# Side-chain changes in an antibody Fv directed at a META domain protein

An aspartate sits on a helix of the target, a META domain-containing protein from Tateyamaria, beside a nonpolar stretch of leucine, valine and phenylalanine. The binder is an antibody Fv. Nothing here has been assayed, and all structures and effects on binding are model predictions.

Target: MIRSAAALLIGCGTLCQADGAATSWQLIELSGTAFSASATLTIGEDGQITGRAPCNRYAARLLNGGTAFEVGPIMATKMACPDLVAETVFFDILAEVANSETRDGFLILHAATGAEMVFKPAE

Starting binder: VH: QVQLQESGPGLVQPSQSLSITCTVSGFSLTLYWVHWVRQSPGKGLEWLGVIASAGRLLYNAAFISRLSISKDNSKSQVFFKMNSLQTNDTAIYFCVRSDVLNFATDYWGQGTLVTVSA VL: DVLMTQTPLSLPVSLGDQASISCRSSQTDYYESFLNSVEWYLQKPGQSPKLLIYKASNRFSGVPDRFSGSGSGTDFTLKISRVEAADLGVYYCFQPYRVPFTFGGGTKLEIK

A model of the two together, with the target as the first chain:
């Protein structure tokens, strides 16, 4: 597993998307536990958050995009699939996110509850 | 300190609806999931459904056509309603808290017996 | 649906014995990281179930260390190293990773 591209972004402040490489993110961990189901997050210029959760596509508005990271109501399609439990956990934590940071090319979202979401750049 | 307490009707006639209120204390419904589980001599423990912290619902498909779960976070109450009861719905009904990160269903209410008979 | 099969259905013991209870799930799911979410409960007569073990191997707060859980994939085990009178009752396993969530049929731990 090659990490060379992530190492190049050490010290990237609030926005590692300046070079255009990380417009979309893939979830890899929830609070230290690997997240093997598929979940993505894309942050648009207009404050729209979109992505694919394990079973459904979703959208929300980013209500505060400064140092705080506050997600508005999450709207999603209603497909059933085997991954509904993982999807429900993903949405519950995402709804409680309060801050973000970028570290070593990863996006890290911190929930008010202390839960943590770690994203890598989507390929 | 964490407590869940079910309040239900006791006796219900066939084809009627069942309503149970789970009143919780010692934790916030915005941070925990609340499940509904029943226990009967013939079927043992059956999971019925859950309301997640942000209000999303997961139901057991066997009950989804006649079951609804809702909550009022400010009142610390979770509501259970099941329609079209039959005698085989006689059971002890529990509300149960779980932690979303660890999936630990850690605290159960004392349960409320619901008897369905003519 | 995931079927949780417990064995044995009844487990007669003498106080101080080691006890071992098995729970087998009928399938694993995509969530390898969540497969260790099996929970174990003890229900004494007239009481609600009490959580003993979560995530297959983690003891819940206040549970004595003579209780241990293990397993992964489809096979899970609860062990009691030295059975005490307070341990008698019915044990249930539970899977919370695939809807509908399901319980095992129970294992009654009782005195010979």
């Amino acid at each position: 597993m090659i990490r060379s591209a992530a190492a190049l972004l050490i010290g990237c402040g609030t926005l590692c998307q300046a070079d255009g490489a990380a417009t979309s993110w893939q979830l890899i961990e929830l609070s230290g536990t690997a997240f093997s189901a598929s979940a993505t997050l894309t942050i648009g210029e207009d404050g729209q958050i979109t992505g694919r959760a394990p079973c459904n596509r979703y959208a929300a508005r980013l209500l505060n995009g400064g140092t705080a990271f506050e997600v508005g109501p999450i709207m999603a399609t209603k497909m059933a699939c085997p991954d509904l439990v993982a999807e429900t956990v993903f949405f519950d934590i995402l709804a409680e996110v309060a801050n973000s940071e970028t570290r070593d090319g990863f996006l890290i979202l911190h929930a008010a509850t202390g839960a943590e979401m770690v994203f890598k750049p989507a390929e | 300190q964490v407590q869940l307490q079910e309040s239900g009707p006791g006796l219900v006639q066939p084809s009627q609806s069942l309503s149970i209120t789970c009143t919780v204390s010692g934790f916030s419904l915005t941070l925990y999931w609340v499940h509904w589980v029943r226990q009967s001599p013939g079927k043992g423990l059956e999971w019925l459904g859950v309301i997640a912290s942000a209000g999303r619902l997961l139901y057991n498909a066997a009950f989804i056509s006649r079951l609804s779960i809702s909550k009022d976070n400010s009142k610390s109450q979770v509501f259970f309603k099941m329609n079209s009861l039959q005698t085989n719905d006689t059971a002890i009904y529990f509300c149960v808290r779980s932690d979303v990160l660890n999936f630990a269903t850690d605290y159960w209410g004392q349960g409320t017996l619901v008897t369905v008979s003519a | 649906d995931v079927l949780m099969t417990q064995t044995p259905l009844s487990l007669p013991v003498s106080l101080g014995d080691q006890a071992s209870i098995s729970c087998r799930s009928s399938q694993t799911d995509y969530y390898e990281s969540f497969l260790n979410s099996v929970e174990w409960y003890l229900q004494k007569p007239g009481q609600s179930p009490k959580l003993l073990i979560y995530k297959a191997s983690n003891r819940f707060s206040g549970v004595p260390d003579r209780f241990s859980g293990s397993g992964s994939g489809t096979d899970f085990t609860l062990k009691i190293s030295r059975v005490e009178a307070a341990d008698l009752g019915v044990y249930y396993c539970f899977q919370p990773y695939r809807v509908p969530f399901t319980f095992g049929g129970g294992t009654k731990l009782e005195i010979k």

Numbering is sequential along each chain. Binder residues are marked VH or VL, and unmarked residues belong to the target. The starting binder is the initial running best.

## 1. VL p.Tyr30Leu + VL p.Ser33Gly

In CDR-L1, VL Tyr30 rests on Pro82, while VL Ser33 grazes Thr33, Ala34 and Ser36. For binding to the target, the pair is predicted to be neutral, and it is not retained. Neither replacement holds a contact, but VH Arg56 gains a hydrogen bond to the Ile74 backbone. The lost contacts may be dispensable or compensated.

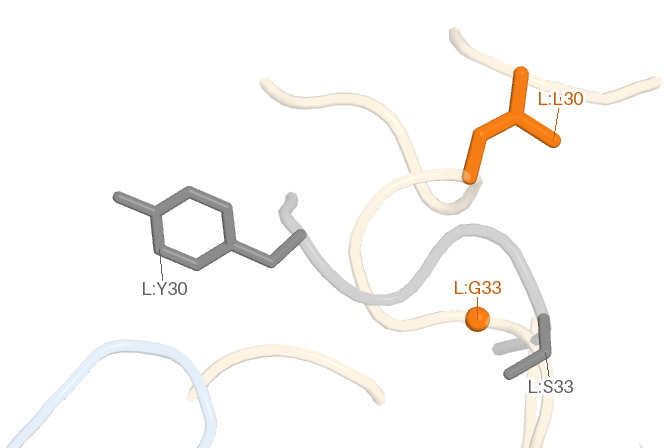
VL p.Tyr30Leu + VL p.Ser33Gly, with old side chains gray and new ones orange; target residues, blue in close-ups, are too distant to appear. Only one of the repeated predictions is pictured each time, with dashes for its possible hydrogen bonds; the description keeps to bonds found in a majority of the models.

## 2. VH p.Val100Ile + VL p.Leu35Ile + VL p.Arg98Tyr

VH Val100 (CDR-H3) meets Val89, VL Arg98 (CDR-L3) meets Pro82, and VL Leu35 (CDR-L1) has no lasting partner. As a result of these changes, predicted affinity increases, making this the running best.

The replacements keep the same contacts. Elsewhere, VH Trp33 reaches Val85, and hydrogen bonds join VL Ser33 to Ser36 and VL Tyr97 to Asp83. An aromatic ring suits proline, and isoleucine offers valine more nonpolar surface, but the contributions are not separated.

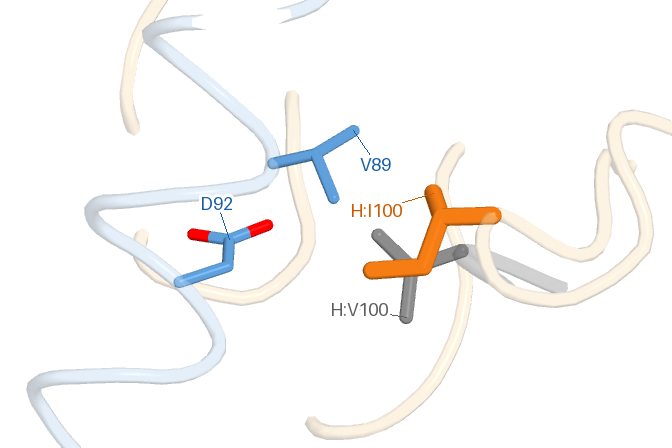
VH p.Val100Ile with Val89 and Asp92.

## 3. VH p.Ala52Ile

VH Ala52 (CDR-H2) lightly contacts Thr88 and Asp92. With the running best as the baseline, the change lowers predicted affinity and is dropped.

Isoleucine presses against Thr88, but VH Ser53 loses its backbone hydrogen bond to Asp92, VH Trp33 leaves Val85, and VH Arg56 leaves Thr88. The branched side chain probably wedges its neighbors away from the helix.

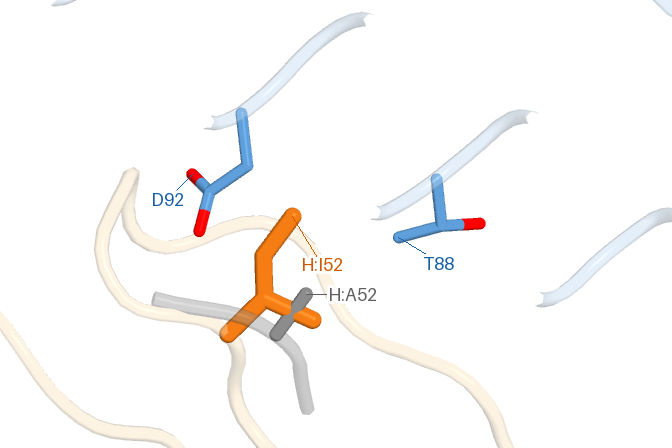
VH p.Ala52Ile with Thr88 and Asp92.

## 4. VH p.Thr30Tyr + VH p.Trp33Tyr + VL p.Tyr31Arg

In CDR-H1, VH Thr30 has no regular partner, whereas VH Trp33 covers Val85, Thr88 and Val89 and hydrogen-bonds to Asp92. VL Tyr31 brushes Asp83. Against the running best, this design is computed to be far worse and is discarded.

VH Tyr30 stays unengaged, and VL Arg31 forms a salt bridge with Asp83. VH Tyr33 keeps Thr88 and the Asp92 bond but misses both valines, while VH Ser53 and VH Ala54 lose their backbone bonds to Asp92. These losses plausibly outweigh the salt bridge.

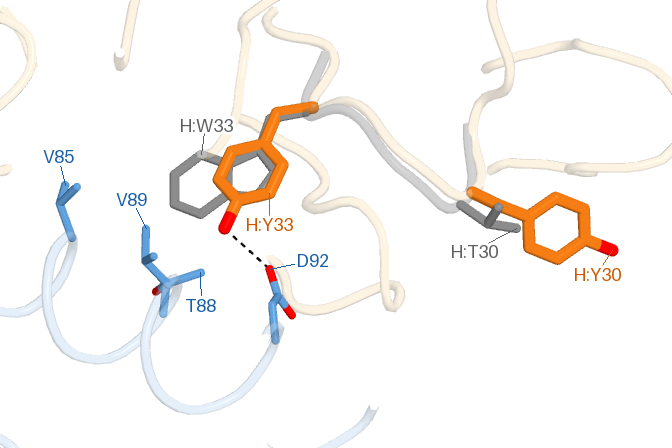
VH p.Trp33Tyr + VH p.Thr30Tyr with Val85, Thr88, Val89 and Asp92.

## 5. VH p.Trp33Ile + VL p.Ser33Ile

VH Trp33 spans the helix from Val85 to Asp92, and VL Ser33 hydrogen-bonds to Ser36. If both isoleucines are introduced, binding is expected to weaken greatly, so neither is kept.

The complex cannot be modelled reliably. Isoleucine lacks both the broad indole ring and a hydrogen-bonding side chain, so either change could be responsible.

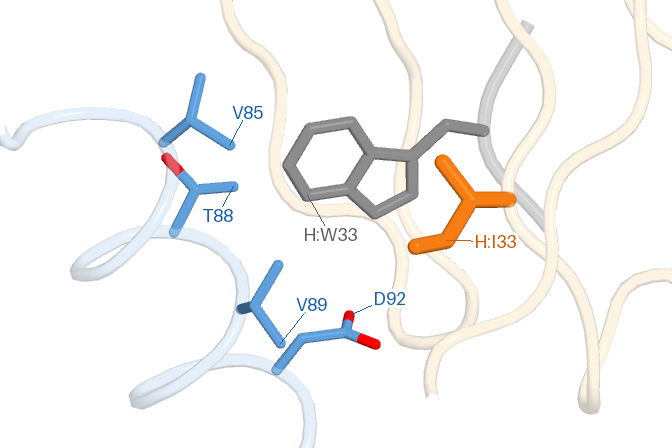
VH p.Trp33Ile with Val85, Thr88, Val89 and Asp92.

## 6. VH p.Leu58Tyr + VL p.Ser33Tyr + VL p.Phe101Lys

VH Leu58 (CDR-H2) lies against Leu84, VL Phe101 (CDR-L3) lies against Val85, and VL Ser33 bonds to Ser36. For predicted binding, the combination is strongly detrimental and is rejected.

The binder's placement becomes uncertain. A charge beside nonpolar Val85 could be costly, as could crowding by either tyrosine.

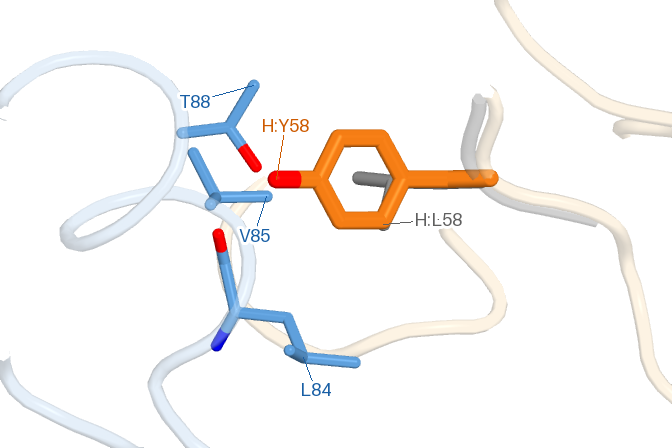
VH p.Leu58Tyr, overlaid on the earlier pose, with Leu84, Val85 and Thr88.

## 7. VL p.Lys55Tyr + VL p.Tyr97Met

VL Lys55 (CDR-L2) skims Thr33, and VL Tyr97 (CDR-L3) both rests on and hydrogen-bonds to Asp83. As a result of the changes, modelled affinity decreases sharply, and the running best stands.

VL Tyr55 still only skims Thr33. VL Met97 grazes Pro82 and Val85, while VL Phe34 gains Ala86. Methionine has no hydroxyl to offer Asp83, a likely but unisolated cause.

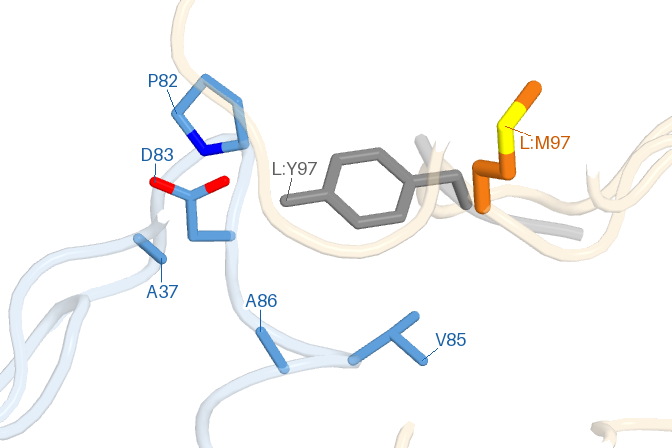
VL p.Tyr97Met with Ala37, Pro82, Asp83, Val85 and Ala86.

## 8. VH p.Ser53Asp + VH p.Arg56Phe + VL p.Tyr31Asp

VH Ser53 bonds to Asp92 through backbone and side chain, VH Arg56 lies along Thr88 and Phe91, and VL Tyr31 brushes Asp83. With the running best as the baseline, the set greatly lowers predicted affinity and is abandoned.

No dependable arrangement emerges. Repulsion is plausible, since carboxylates are introduced near Asp92 and Asp83 while a positive charge is removed.

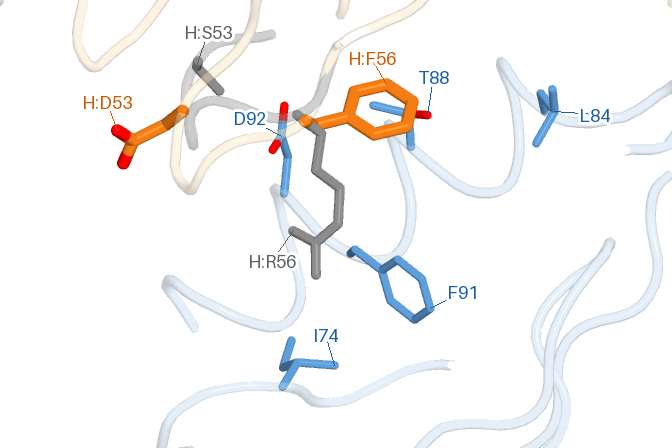
VH p.Ser53Asp + VH p.Arg56Phe, overlaid on the earlier pose, with Ile74, Thr88, Phe91 and Asp92.

## 9. VL p.Pro96Trp

VL Pro96 (CDR-L3) makes marginal contact with Val85. Against the running best, the variant is predicted to be better and takes its place.

Tryptophan is equally marginal at Val85, but neighboring VL Tyr97 now settles against that residue. The benefit may therefore be indirect, through the shape of the loop.

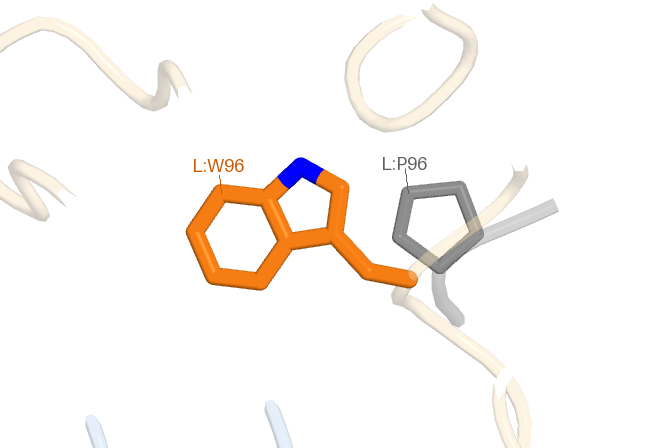
VL p.Pro96Trp, with no target residue near enough to draw.

## 10. VH p.Ala54Asn + VL p.Trp96Val + VL p.Tyr97Ile

The VH Ala54 backbone bonds to Asp92, and VL Trp96 grazes Val85. VL Tyr97 bonds to Asp83 and also covers Val85 and Ala86. If these changes are introduced, binding is predicted to weaken greatly, and none is carried forward.

VH Asn54 keeps the backbone bond and leans on Asp92, and hydrogen bonds appear from VH Ser53 to Asp92 and VL Lys55 to Thr33. However, VL Val96 disengages, VL Ile97 only brushes Val85, and VH Ile100 leaves Val89. As in design 7, loss of the tyrosine is a likely contributor.

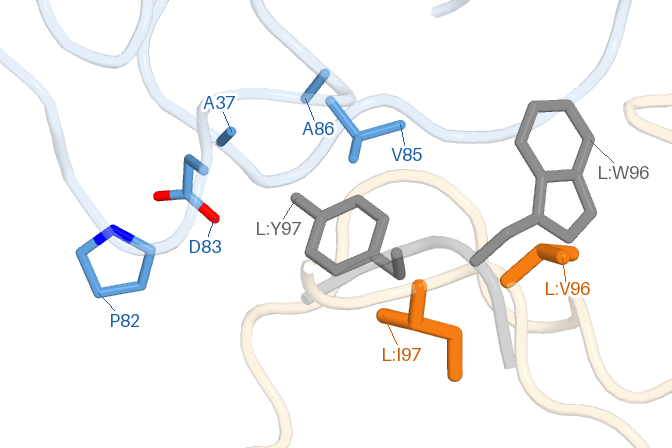
VL p.Trp96Val + VL p.Tyr97Ile with Ala37, Pro82, Asp83, Val85 and Ala86.

## 11. VH p.Leu57Thr + VL p.Glu32Leu

Neither VH Leu57 (CDR-H2) nor VL Glu32 (CDR-L1) engages the target consistently. For binding, the pair is predicted to be beneficial, and it enters the running best.

VH Thr57 remains unengaged, and VL Leu32 just reaches Ser36. Adjacent VL Ser33 now forms backbone-to-backbone hydrogen bonds with Ser36 and Ala37 and nestles against Ala37. Removing a charge may help CDR-L1 approach this loop, although neither change is tested alone.

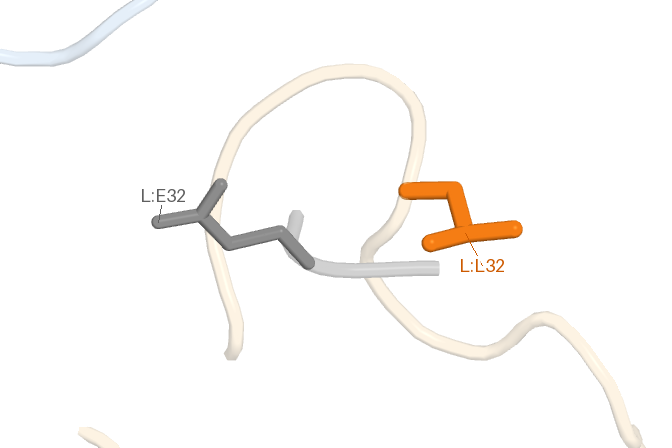
VL p.Glu32Leu, with the old binder overlaid on the new pose and no target residue in range.

## 12. VL p.Ser33Tyr + VL p.Tyr98Phe

VL Ser33 pairs with the Ser36 and Ala37 backbone and bonds to Asp83, while VL Tyr98 rests on Pro82. As a result of the changes, computed affinity decreases steeply, and both are set aside.

VL Phe98 keeps Pro82. VL Tyr33 trades the serine's bonds for contacts with Leu30, Thr33, Phe35 and Val89, apparently displacing VL Phe34 from Thr33 and Phe35. VH Ile100 loses Val89. New contacts from VL Leu32 to Ser36 and VL Phe34 to Val85 seem insufficient compensation.

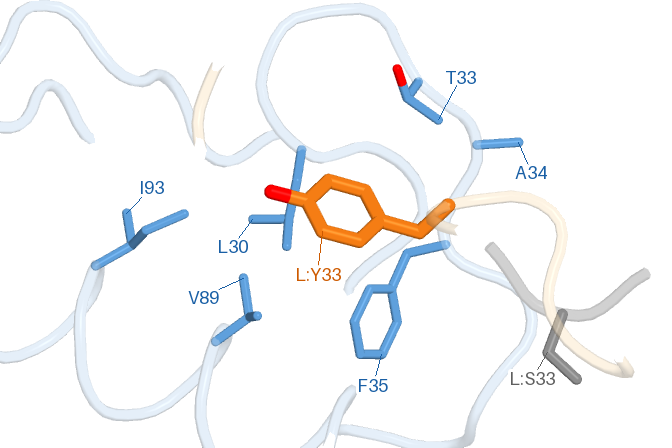
VL p.Ser33Tyr, with the old binder overlaid on the new pose, near Leu30, Thr33, Phe35 and Val89.

## 13. VL p.Ser33Asn + VL p.Phe34Tyr

Next to VL Ser33 and its bonds to Ser36, Ala37 and Asp83, VL Phe34 sits among Leu30, Thr33, Phe35, Ala86 and Val89. With the running best as the baseline, the pair markedly lowers predicted affinity and is not adopted.

VL Asn33 merely skims Ser36, and VL Tyr34 contacts only Thr33, Ala34 and Phe35. VH Trp33 loses Val85, VH Ile100 loses Val89, and VL Tyr97 loses its Asp83 bond. The added hydroxyl may fit poorly in the largely nonpolar recess, or asparagine may unsettle the loop.

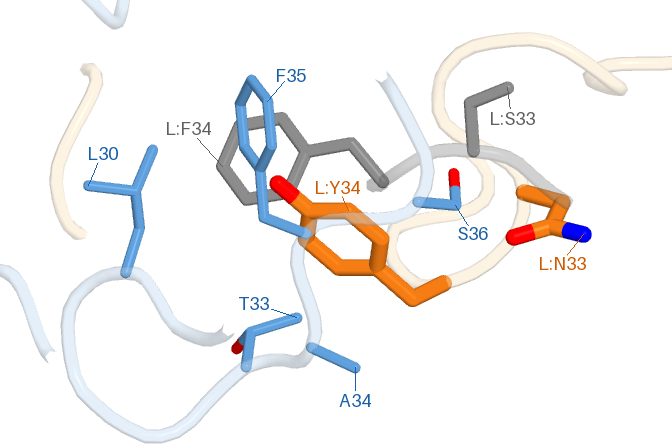
VL p.Ser33Asn + VL p.Phe34Tyr, with the old binder overlaid on the new pose, near Leu30, Thr33, Phe35 and Ser36.

## 14. VL p.Tyr98Leu

VL Tyr98 lies on Pro82. Against the running best, the variant is predicted to be far worse and is discarded.

Leucine still meets Pro82, and VL Tyr31 gains Pro82 and Asp83. Yet VL Ser33 loses both backbone bonds, and VH Ile100 leaves Val89. Tyrosine may thus help position the surrounding loops in a way leucine cannot.

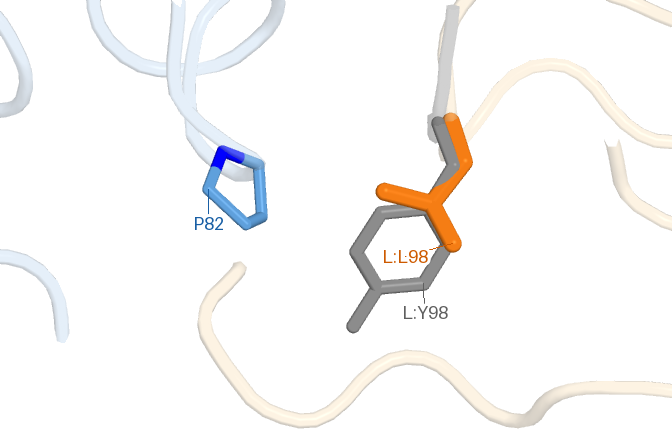
VL p.Tyr98Leu with Pro82.

## The overall best and what the target favors

Design 11 is the overall best, with a confidently modelled interface and predicted binding far better than at the start. It carries VH p.Leu57Thr + VH p.Val100Ile + VL p.Glu32Leu + VL p.Leu35Ile + VL p.Pro96Trp + VL p.Arg98Tyr.

Final binder: VH: QVQLQESGPGLVQPSQSLSITCTVSGFSLTLYWVHWVRQSPGKGLEWLGVIASAGRTLYNAAFISRLSISKDNSKSQVFFKMNSLQTNDTAIYFCVRSDILNFATDYWGQGTLVTVSA VL: DVLMTQTPLSLPVSLGDQASISCRSSQTDYYLSFINSVEWYLQKPGQSPKLLIYKASNRFSGVPDRFSGSGSGTDFTLKISRVEAADLGVYYCFQWYYVPFTFGGGTKLEIK

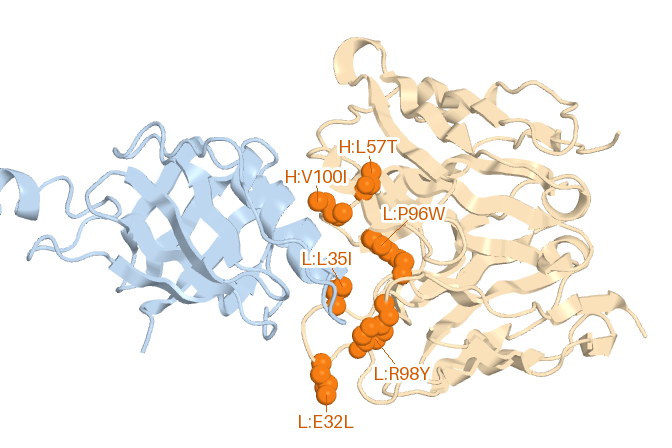
The final complex, with the target pale blue, the binder pale orange and the changed side chains as orange spheres.

The predictions favor hydrogen bonds to Asp92 from VH Trp33, VH Ser53 and the VH Ala54 backbone, with a small side chain at VH 52. They favor nonpolar cover for Leu84, Val85 and Val89, supplied by VH Trp33, VH Leu58, VH Ile100, VH Phe103, VL Val99 and VL Phe101. In CDR-L3, they favor tryptophan at VL 96 and tyrosines at VL 97 and VL 98, the latter two facing Asp83 and Pro82. In CDR-L1, they favor a compact serine at VL 33 against the Ser36 and Ala37 backbone, followed by phenylalanine in the recess beside Leu30.

They disfavor isoleucine at VH 52 and leucine at VL 98. On the weaker evidence of combined changes, they also disfavor replacing VH Trp33 or VL Tyr97, enlarging VL Ser33, and placing acids near the target's aspartates or a charge against Val85.